Side-chain preferences of a nanobody modeled against a DUF3558 domain-containing protein

The site considered here, on a DUF3558 domain-containing protein from Antrihabitans stalagmiti, places charged and nonpolar groups close together. One helical stretch of the target presents Gln33 and Ile34, another carries Asp132, Ile135, Glu139 and Arg140, and a loop adds Asp91. A binder has to cover nonpolar surface while compensating any charged group that it deprives of water. All structures and binding outcomes below are predictions from modeled complexes, not measurements.

Target sequence: MGGASVQESAAAATQFGAFYGECGSIDTAAVVQITGYSGLELVANNGIKCRWETPTGSPYVMFTWFRGSPFEREREVAIRSGKIVEDIEIDGHRAFTSAADGICQVGIADGADFIHWLVRTDTTGVAAASCDTAIGLGERTIGA

Starting nanobody sequence: EVQLVESGGGLVQAGGSLRLSCVASGITISNRAMAWYRQPPGNERDWVATIIRGTTNYADSVKGRFTVSRDNAKNTLYLQMNSLEPEDTATYYCWDIRKQIWGQGTLVTVSS

Predicted complex (target, then binder):
């Protein structure tokens, strides 16, 4: 729930989304399988924010679960930062991709929560153009 | 109910080719994150290939020889296997990454 019209009404119901578990219930093997990046290691994990990276620090993958963060605000921030933003839907949830400079981010609404995946590609020409793998991570999280 | 049904396995000579099929029901596979795994006799399941929307990734051992693809009209995932080696002998499984659902598997035997 978000957007100016909802906040103007002040009737917006704040409903937290589902519980997704630590790192969205996605382990390192699944991250490697989905992204194709071998050698990733989980280097930071506080349950709701998780980072995987190779020993050189790139490529890397981040999961962040924002409880109580309005989807529309996050989407608008991405648009105003000049990134290429595309609206999508993941398993009935509103979502968007945000791409720039070898990074793709996927933001997914779930009630009052915002699920975020970030994939940083190797700079050597991976047209992974590719929000595909970040979308796959999001699909895995929502379907879990 | 989601079901994945693999087919196309069989006996093939080394150097040969085979195409496996995975027909899905209960889901639409178009743009969906899908994978192929294989389980050699007496061993653990190994990842083979992943297709997520238009992006494909392959295990090093099959890169350049195997190609994953899909036919959205038939709701079918394919694994084209070329230049087969005896080490490719395994039961091959289709996998729905989102629902974490396996198919029943199809056996591929590569003879030398």
């Amino acid at each position: 729930m978000g957007g100016a019209s909802v906040q103007e009404s002040a009737a917006a119901a704040t409903q937290f989304g589902a519980f997704y578990g630590e790192c969205g219930s996605i382990d390192t093997a699944a991250v490697v399988q989905i992204t194709g990046y071998s050698g990733l290691e989980l280097v930071a994990n506080n349950g709701i924010k998780c980072r995987w990276e190779t020993p050189t620090g790139s490529p890397y993958v981040m999961f962040t679960w924002f409880r109580g963060s309005p989807f529309e605000r996050e989407r608008e921030v991405a648009i105003r930062s000049g990134k290429i933003v595309e609206d999508i839907e993941i398993d009935g949830h509103r979502a968007f991709t945000s791409a720039a400079d070898g990074i793709c981010q996927v933001g997914i609404a779930d009630g009052a929560d915002f699920i975020h995946w970030l994939v940083r590609t190797d700079t050597t020409g991976v047209a992974a153009a590719s929000c595909d793998t970040a979308i796959g991570l999001g699909e895995r999280t929502i379907g879990a | 109910e989601v079901q994945l049904v693999e087919s196309g396995g069989g006996l093939v000579q080394a150097g040969g080719s085979l195409r496996l099929s995975c027909v899905a029901s209960g889901i639409t596979i178009s743009n969906r994150a899908m994978a192929w795994y294989r389980q050699p006799p007496g061993n653990e399941r190994d990842w083979v290939a992943t297709i997520i929307r238009g992006t494909t990734n392959y295990a090093d051992s099959v890169k350049g020889r195997f190609t994953v693809s899909r036919d959205n009209a038939k709701n079918t995932l394919y694994l084209q296997m070329n230049s087969l080696e005896p080490e490719d002998t395994a039961t091959y499984y289709c996998w729905d990454i989102r629902k974490q659902i396996w198919g029943q598997g199809t056996l591929v035997t590569v003879s030398s």

Residues are numbered sequentially along each chain, without an antibody numbering scheme. At the start, the nanobody's framework residues Tyr37 and Trp47 meet target Gln33, its CDR2 loop lies around target Ile34 and Asp132, and its CDR3 loop reaches target Asp91 and Arg140. Every substitution is in the binder. Each variant is built on and compared with the incumbent, the best design up to that point.

The first variant carries T55K in CDR2, where the threonine rests against target Asp132 and hydrogen-bonds to it through both backbone and side chain. Computed binding goes down, and the starting design stays. The model cannot place this variant with confidence. Although lysine complements aspartate in charge, its long, flexible chain is probably a poor substitute for a hydroxyl held close to the backbone.

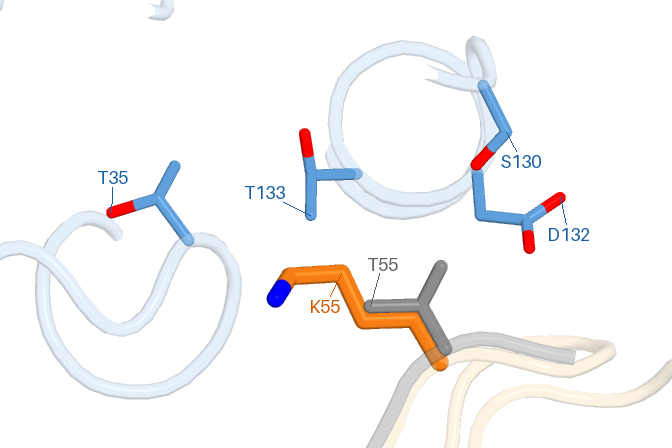
T55K near target Thr35, Ser130, Asp132 and Thr133, with the old side chain in gray, the new one in orange and target residues in blue. Throughout, dashed lines are the polar contacts of just the one model drawn; the text follows the consensus of the predictions, so the two can differ.

R53V shortens a CDR2 side chain that lies along target Asp132 and Ile135. The substitution is predicted to be damaging and is dropped. No reliable binding geometry emerges, but valine may simply be too short to cover the helical surface that arginine spans.

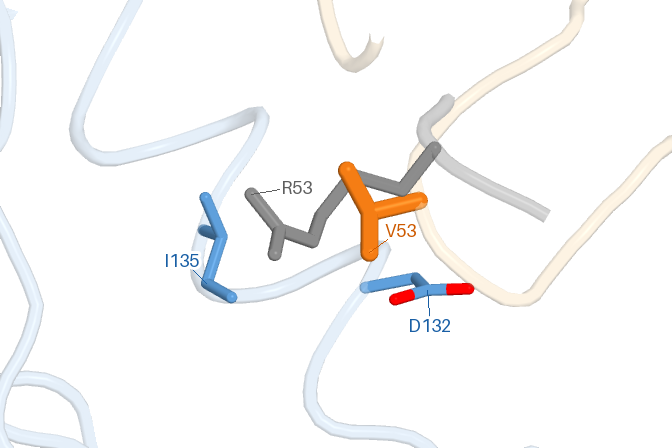
R53V, overlaid on the earlier design's pose, with target Asp132 and Ile135.

T50I replaces a CDR2 threonine that hydrogen-bonds to the backbone of target Gln33. Computed binding goes up, and this variant becomes the incumbent. Ile50 gives up the hydrogen bond and leans on target Ile34. Elsewhere, the backbone of binder Ala33 gains a hydrogen bond to target Glu139, while binder Gln100 stops resting against target Arg140. A nonpolar contact and a small resettling of the interface plausibly outweigh the lost polar bond.

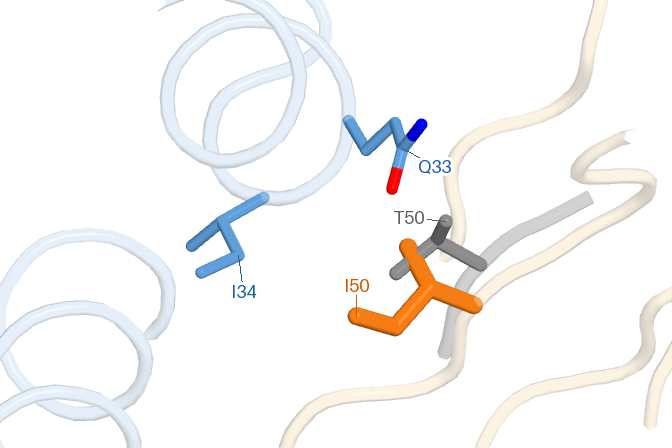
T50I beside target Gln33 and Ile34.

I52R alters the CDR2 isoleucine that touches target Ile34, Asp132 and Gly136. Computed binding falls sharply, so Ile52 is kept. The variant has no dependable docked position. Glycine leaves a shallow depression on a helix, and a compact hydrocarbon probably fills this one better than a long, charged group that is costly to bury.

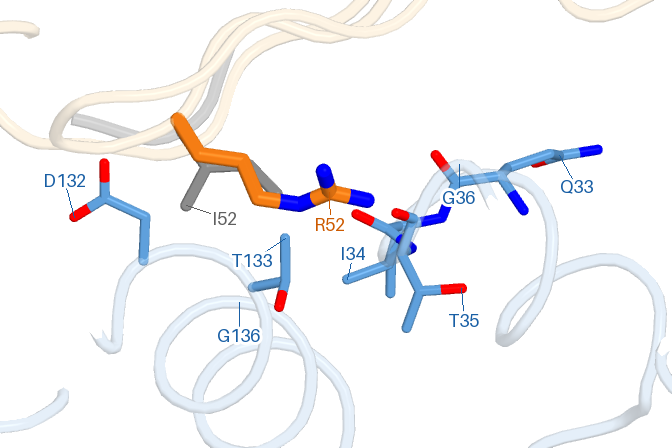
I52R, overlaid on the earlier design's pose, among target residues including Ile34, Asp132 and Gly136.

Another variant combines R32D and A33G in CDR1 with I97V in CDR3. Binder Arg32 only grazes target Glu139, binder Ala33 bonds to that glutamate through its backbone, and binder Ile97 contacts target Ile34 and Arg140. The set is predicted to be strongly damaging and is discarded. The modeled complex is too uncertain to read. Aspartate could repel Glu139 and glycine could loosen the loop, but the loss cannot be assigned to any one substitution.

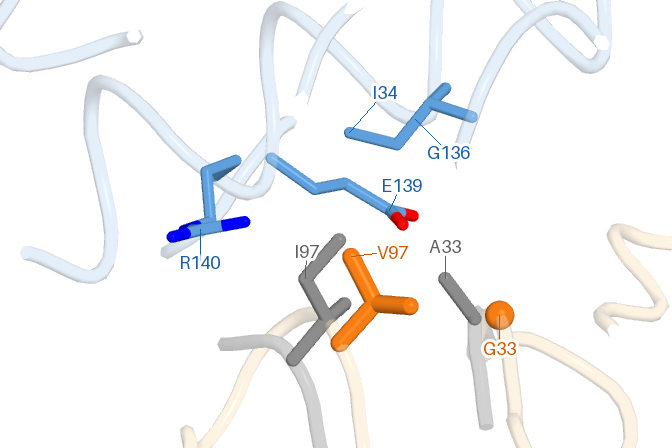
I97V and A33G with target Ile34, Gly136, Glu139 and Arg140.

R98E reverses the charge of a CDR3 arginine that lies against target Asp91 and Glu139 and forms a salt bridge with Asp91. Computed binding drops steeply, leaving the incumbent in place. The model finds no convincing arrangement for the complex. Repulsion is the likely cause, since the new carboxylate would sit beside both acidic residues.

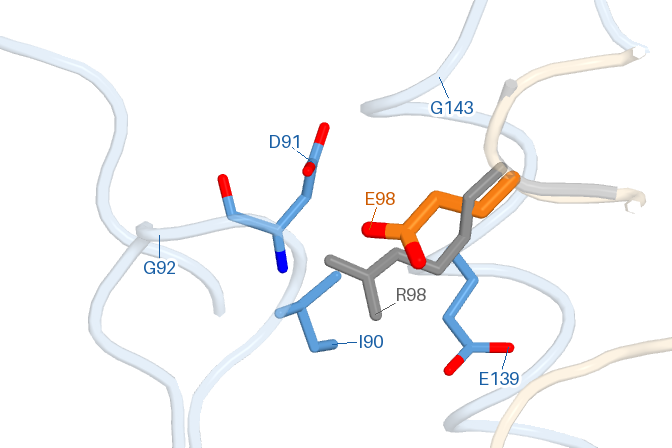
R98E, overlaid on the earlier design's pose, near target Asp91, Glu139 and Gly143.

At the same position, R98I exchanges the arginine bridged to target Asp91 for a branched hydrocarbon. This is predicted to be advantageous, and Ile98 is carried forward. The salt bridge is gone, but isoleucine still touches target Asp91 and Glu139. Acidic side chains have nonpolar stems, and covering these may be worth more than an ion pair that costs desolvation and side-chain freedom.

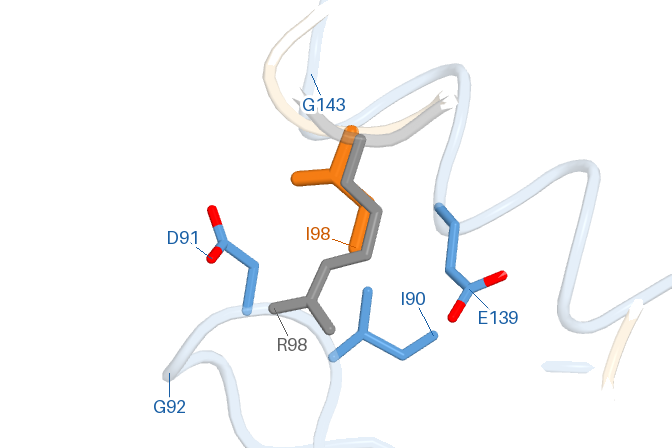
R98I near target Ile90, Asp91, Glu139 and Gly143.

G54T, I97V and Q100R are then introduced together. In the incumbent, the backbone of binder Gly54 bonds to target Asp132, binder Ile97 contacts target Ile34 and Arg140, and binder Gln100 bonds to the backbone of target Gly143. Computed binding goes up, and all three substitutions enter the incumbent. Thr54 keeps the backbone bond and adds its hydroxyl to the groups around Asp132. Val97 retains only the Arg140 contact. Arg100 bonds to the backbone of Arg140 and touches target Ala144, despite bringing like charges close. Binder Tyr37 loses its hydrogen bond to target Gln33, and binder Ile50 moves off target Ile34. The new polar bonds may explain the gain, although no substitution is isolated here. The valine, present in the earlier CDR1 variant too, is evidently compatible with an improved prediction.

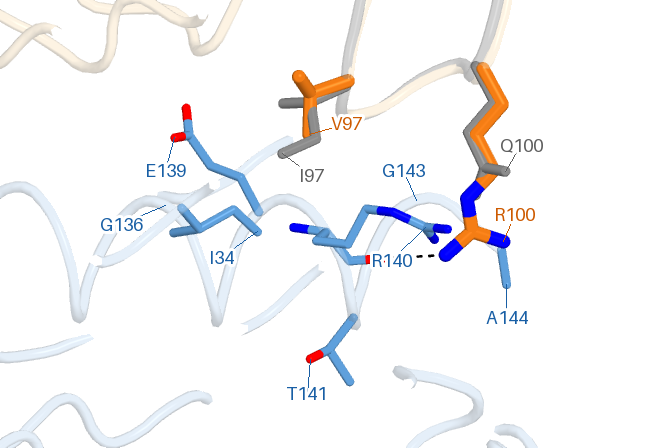
Q100R and I97V with target residues including Ile34, Arg140, Gly143 and Ala144.

N57F replaces a CDR2 asparagine that hydrogen-bonds to the backbone of target Gln33 and Ile34 and sits against target Gly36. The prediction is a large loss of binding, and the asparagine stays. The variant cannot be positioned reliably. A phenyl ring offers nothing to the polar backbone at this helix end and may also be too bulky.

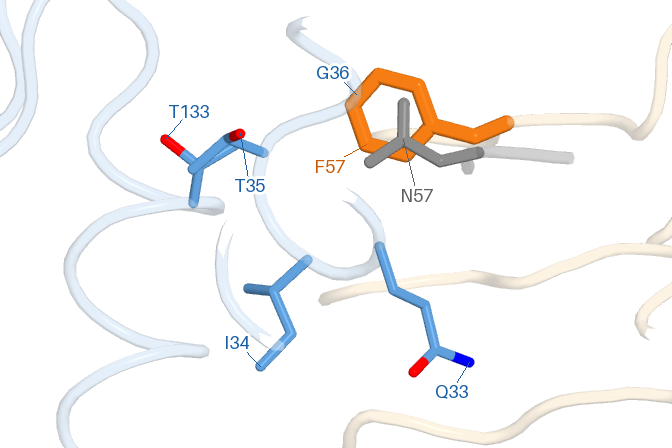
N57F near target Gln33, Ile34, Thr35 and Gly36.

T54R, T55Y and I98H change both CDR2 threonines bonded to target Asp132, along with the CDR3 isoleucine against target Asp91 and Glu139. Computed binding goes far down, and none is retained. With no trustworthy complex to inspect, their effects cannot be separated. Crowding around Asp132 would be consistent with the result for T55K.

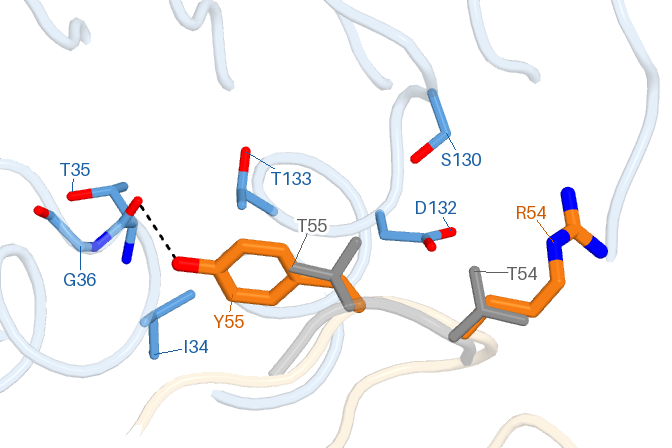
T55Y and T54R with target residues including Ser130, Asp132 and Thr133.

A further combination is I52H, R53N and R100W. Binder Ile52 touches target Ile34, Asp132 and Gly136, Arg53 spans target Asp132 and Ile135, and Arg100 engages target Ala144 and the Arg140 backbone. Together the substitutions are predicted to be severely damaging, and the incumbent stands. Placement on the target is again uncertain. Both CDR2 and CDR3 are disturbed, so responsibility may be shared.

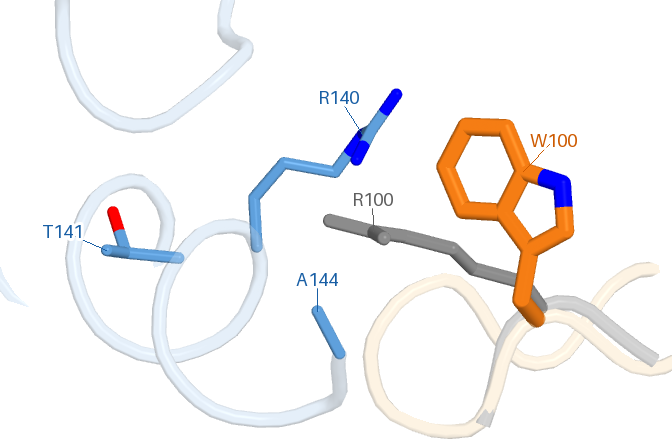
R100W, overlaid on the earlier design's pose, with target Arg140, Thr141 and Ala144.

R53L puts a medium-sized hydrocarbon in place of the arginine lying along target Asp132 and Ile135. Computed binding goes down markedly, and Arg53 remains. Leucine still touches Asp132 but loses Ile135, even though both side chains are nonpolar. Taken with the valine result, this suggests that the position needs reach, perhaps helped by positive charge near Asp132.

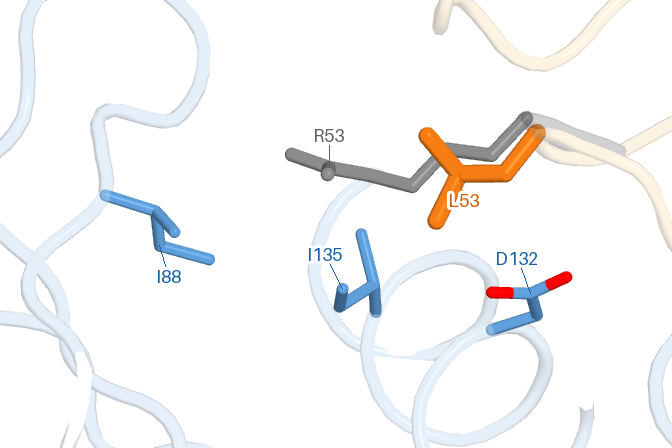
R53L with target Ile88, Asp132 and Ile135.

I98R restores the original arginine where isoleucine now contacts target Asp91 and Glu139. The reversion is predicted to be highly damaging and is set aside. Arginine touches Asp91 without recovering its salt bridge, and the Glu139 contact disappears. Binder Arg53 gains a salt bridge to target Asp132, but binder Trp95 loses contact with target Arg140. The longer side chain may unsettle the seating of CDR3.

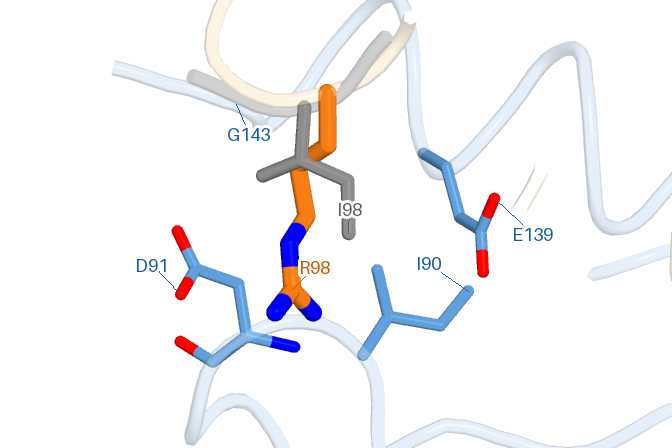
I98R near target Ile90, Asp91, Glu139 and Gly143.

R100E reverses the charge of the CDR3 arginine that bonds to the backbone of target Arg140, lies near its positive side chain and touches target Ala144. Computed binding falls substantially, so Arg100 is kept. Glutamate does form a salt bridge with Arg140, but the backbone bond and the Ala144 contact are lost. Binder Tyr37, Ile50 and Arg53 gain interactions with target Gln33, Ile34 and Asp132, respectively. However, binder Ala33 loses its bond to target Glu139, and binder Ile52 withdraws from target Asp132 and Gly136. The ion pair appears to come at the expense of the wider fit.

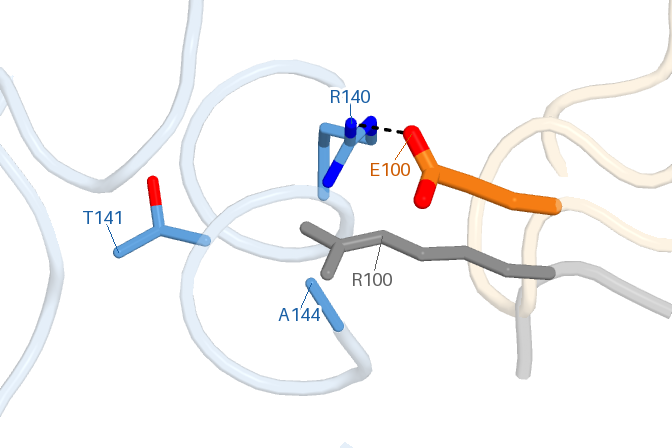
R100E with target Arg140, Thr141 and Ala144.

R32T shortens the CDR1 arginine that makes only marginal contact with target Glu139. The predicted effect is strongly damaging, and the substitution is not adopted. Threonine has no consistent contact with the target, and binder Trp95 comes away from target Arg140. These modest changes do not account well for so large a loss. Arg32 may contribute longer-range attraction or support the neighboring loops.

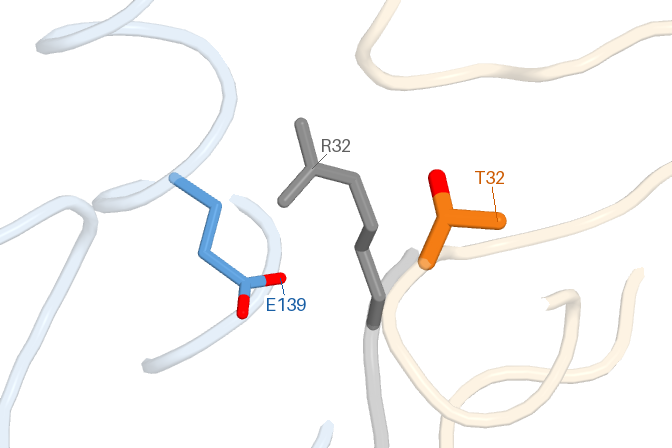
R32T near target Glu139.

K99D replaces the CDR3 lysine that forms a salt bridge with target Asp91. Computed binding declines sharply, and the lysine is retained. The new aspartate sits close to Asp91, turning an attraction into a probable repulsion. Binder Tyr37 regains its hydrogen bond to target Gln33, which apparently does not compensate.

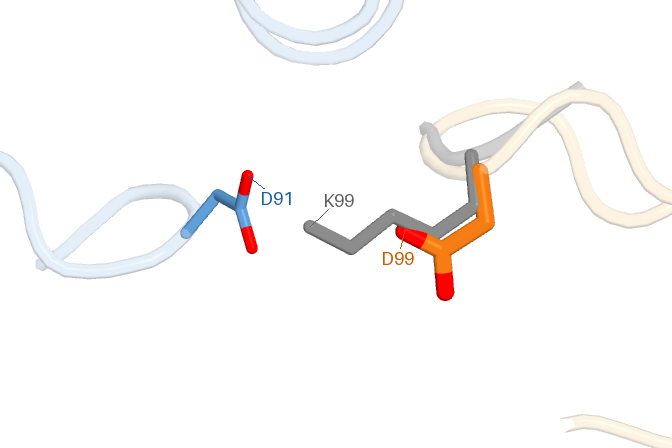
K99D beside target Asp91.

I98K places lysine where isoleucine rests against target Asp91 and Glu139. It is predicted to be very damaging, and Ile98 stays. Lysine forms a salt bridge with Asp91 and touches target Gly143, but leaves Glu139. Binder Tyr37 and Ile50 gain contacts around target Gln33 and Ile34. Meanwhile, binder Ala33 loses its bond to Glu139, Ile52 its contact with target Gly136, and Asn57 its bond to the Gln33 backbone. Considered with glutamate and arginine, the result suggests that position 98 suits a compact, uncharged side chain better than either charge.

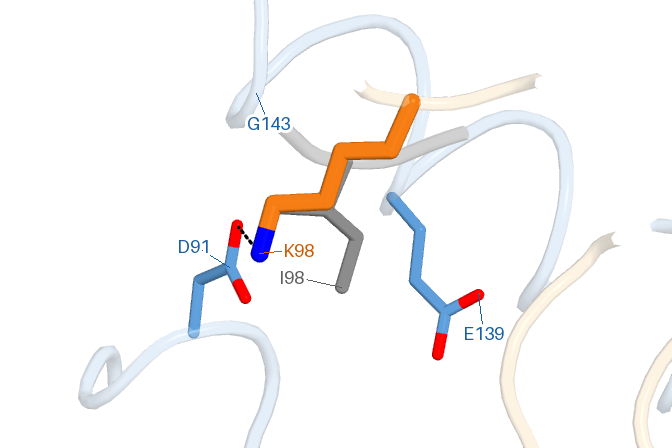
I98K with target Asp91, Glu139 and Gly143.

R100W, on its own, replaces the arginine that touches target Ala144 and bonds to the backbone of target Arg140. Computed binding goes down by a wide margin, and the incumbent is unchanged. Tryptophan lies against both residues and removes the like-charge pairing, while binder Arg53 gains a salt bridge to target Asp132. As with glutamate, though, the backbone hydrogen bond is missing, which points to that bond as the likely reason arginine is preferred.

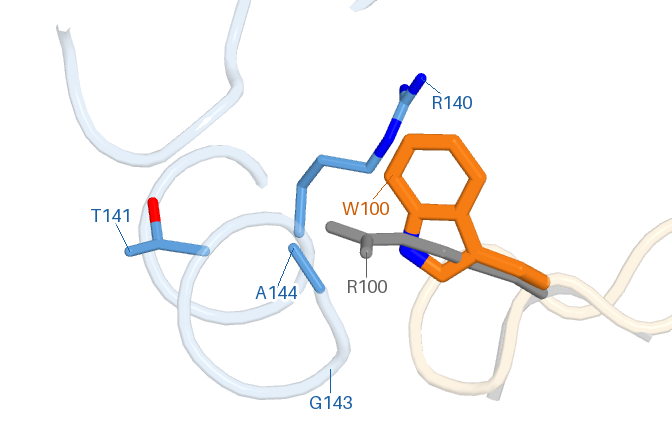
R100W with target Arg140, Thr141, Gly143 and Ala144.

The best design overall carries T50I, G54T, I97V, R98I and Q100R. Its computed binding is far better than that of the starting nanobody, and its interface is modeled with confidence.

Final nanobody sequence: EVQLVESGGGLVQAGGSLRLSCVASGITISNRAMAWYRQPPGNERDWVAIIIRTTTNYADSVKGRFTVSRDNAKNTLYLQMNSLEPEDTATYYCWDVIKRIWGQGTLVTVSS

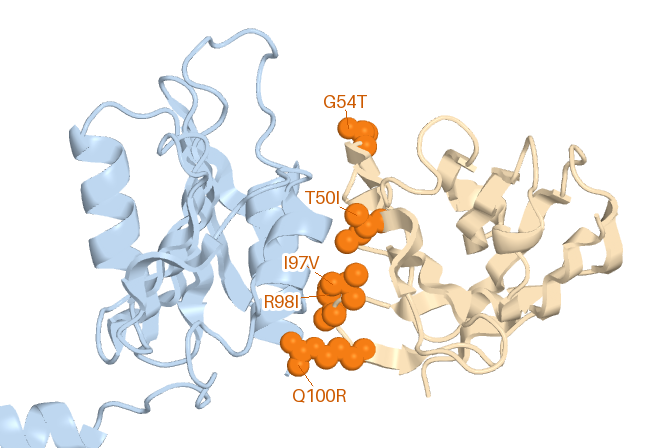
The whole final complex, with the target in pale blue, the binder in pale orange and side chains that differ from the start as orange spheres.

Against this target, the predictions favor a CDR2 that surrounds target Asp132 with short hydrogen-bond donors, supplied here by Thr54 and Thr55. They also favor a compact hydrophobe at binder position 52 over target Ile34 and Gly136, a long arginine at 53 that reaches target Ile135, and a small amide at 57 for the target backbone. Isoleucine is preferred to threonine at 50, although its contact with target Ile34 does not persist. Binder Trp47 covers target Gln33, the backbone of binder Ala33 bonds to target Glu139, and binder Arg32 is worth keeping despite its slight contact.

In CDR3, the favored arrangement has Trp95 and Val97 against target Arg140, an uncharged isoleucine at 98 against target Asp91 and Glu139, a lysine at 99 to pair with Asp91, and an arginine at 100 bonded to the Arg140 backbone. The predictions argue against acidic residues at 98 through 100, long charged chains at 52, 55 and 98, short hydrophobes at 53, and aromatic rings at 57 and 100. They also caution against pursuing a salt bridge for its own sake, since variants that gain one at 98 or 100 give up other contacts and have much weaker computed binding.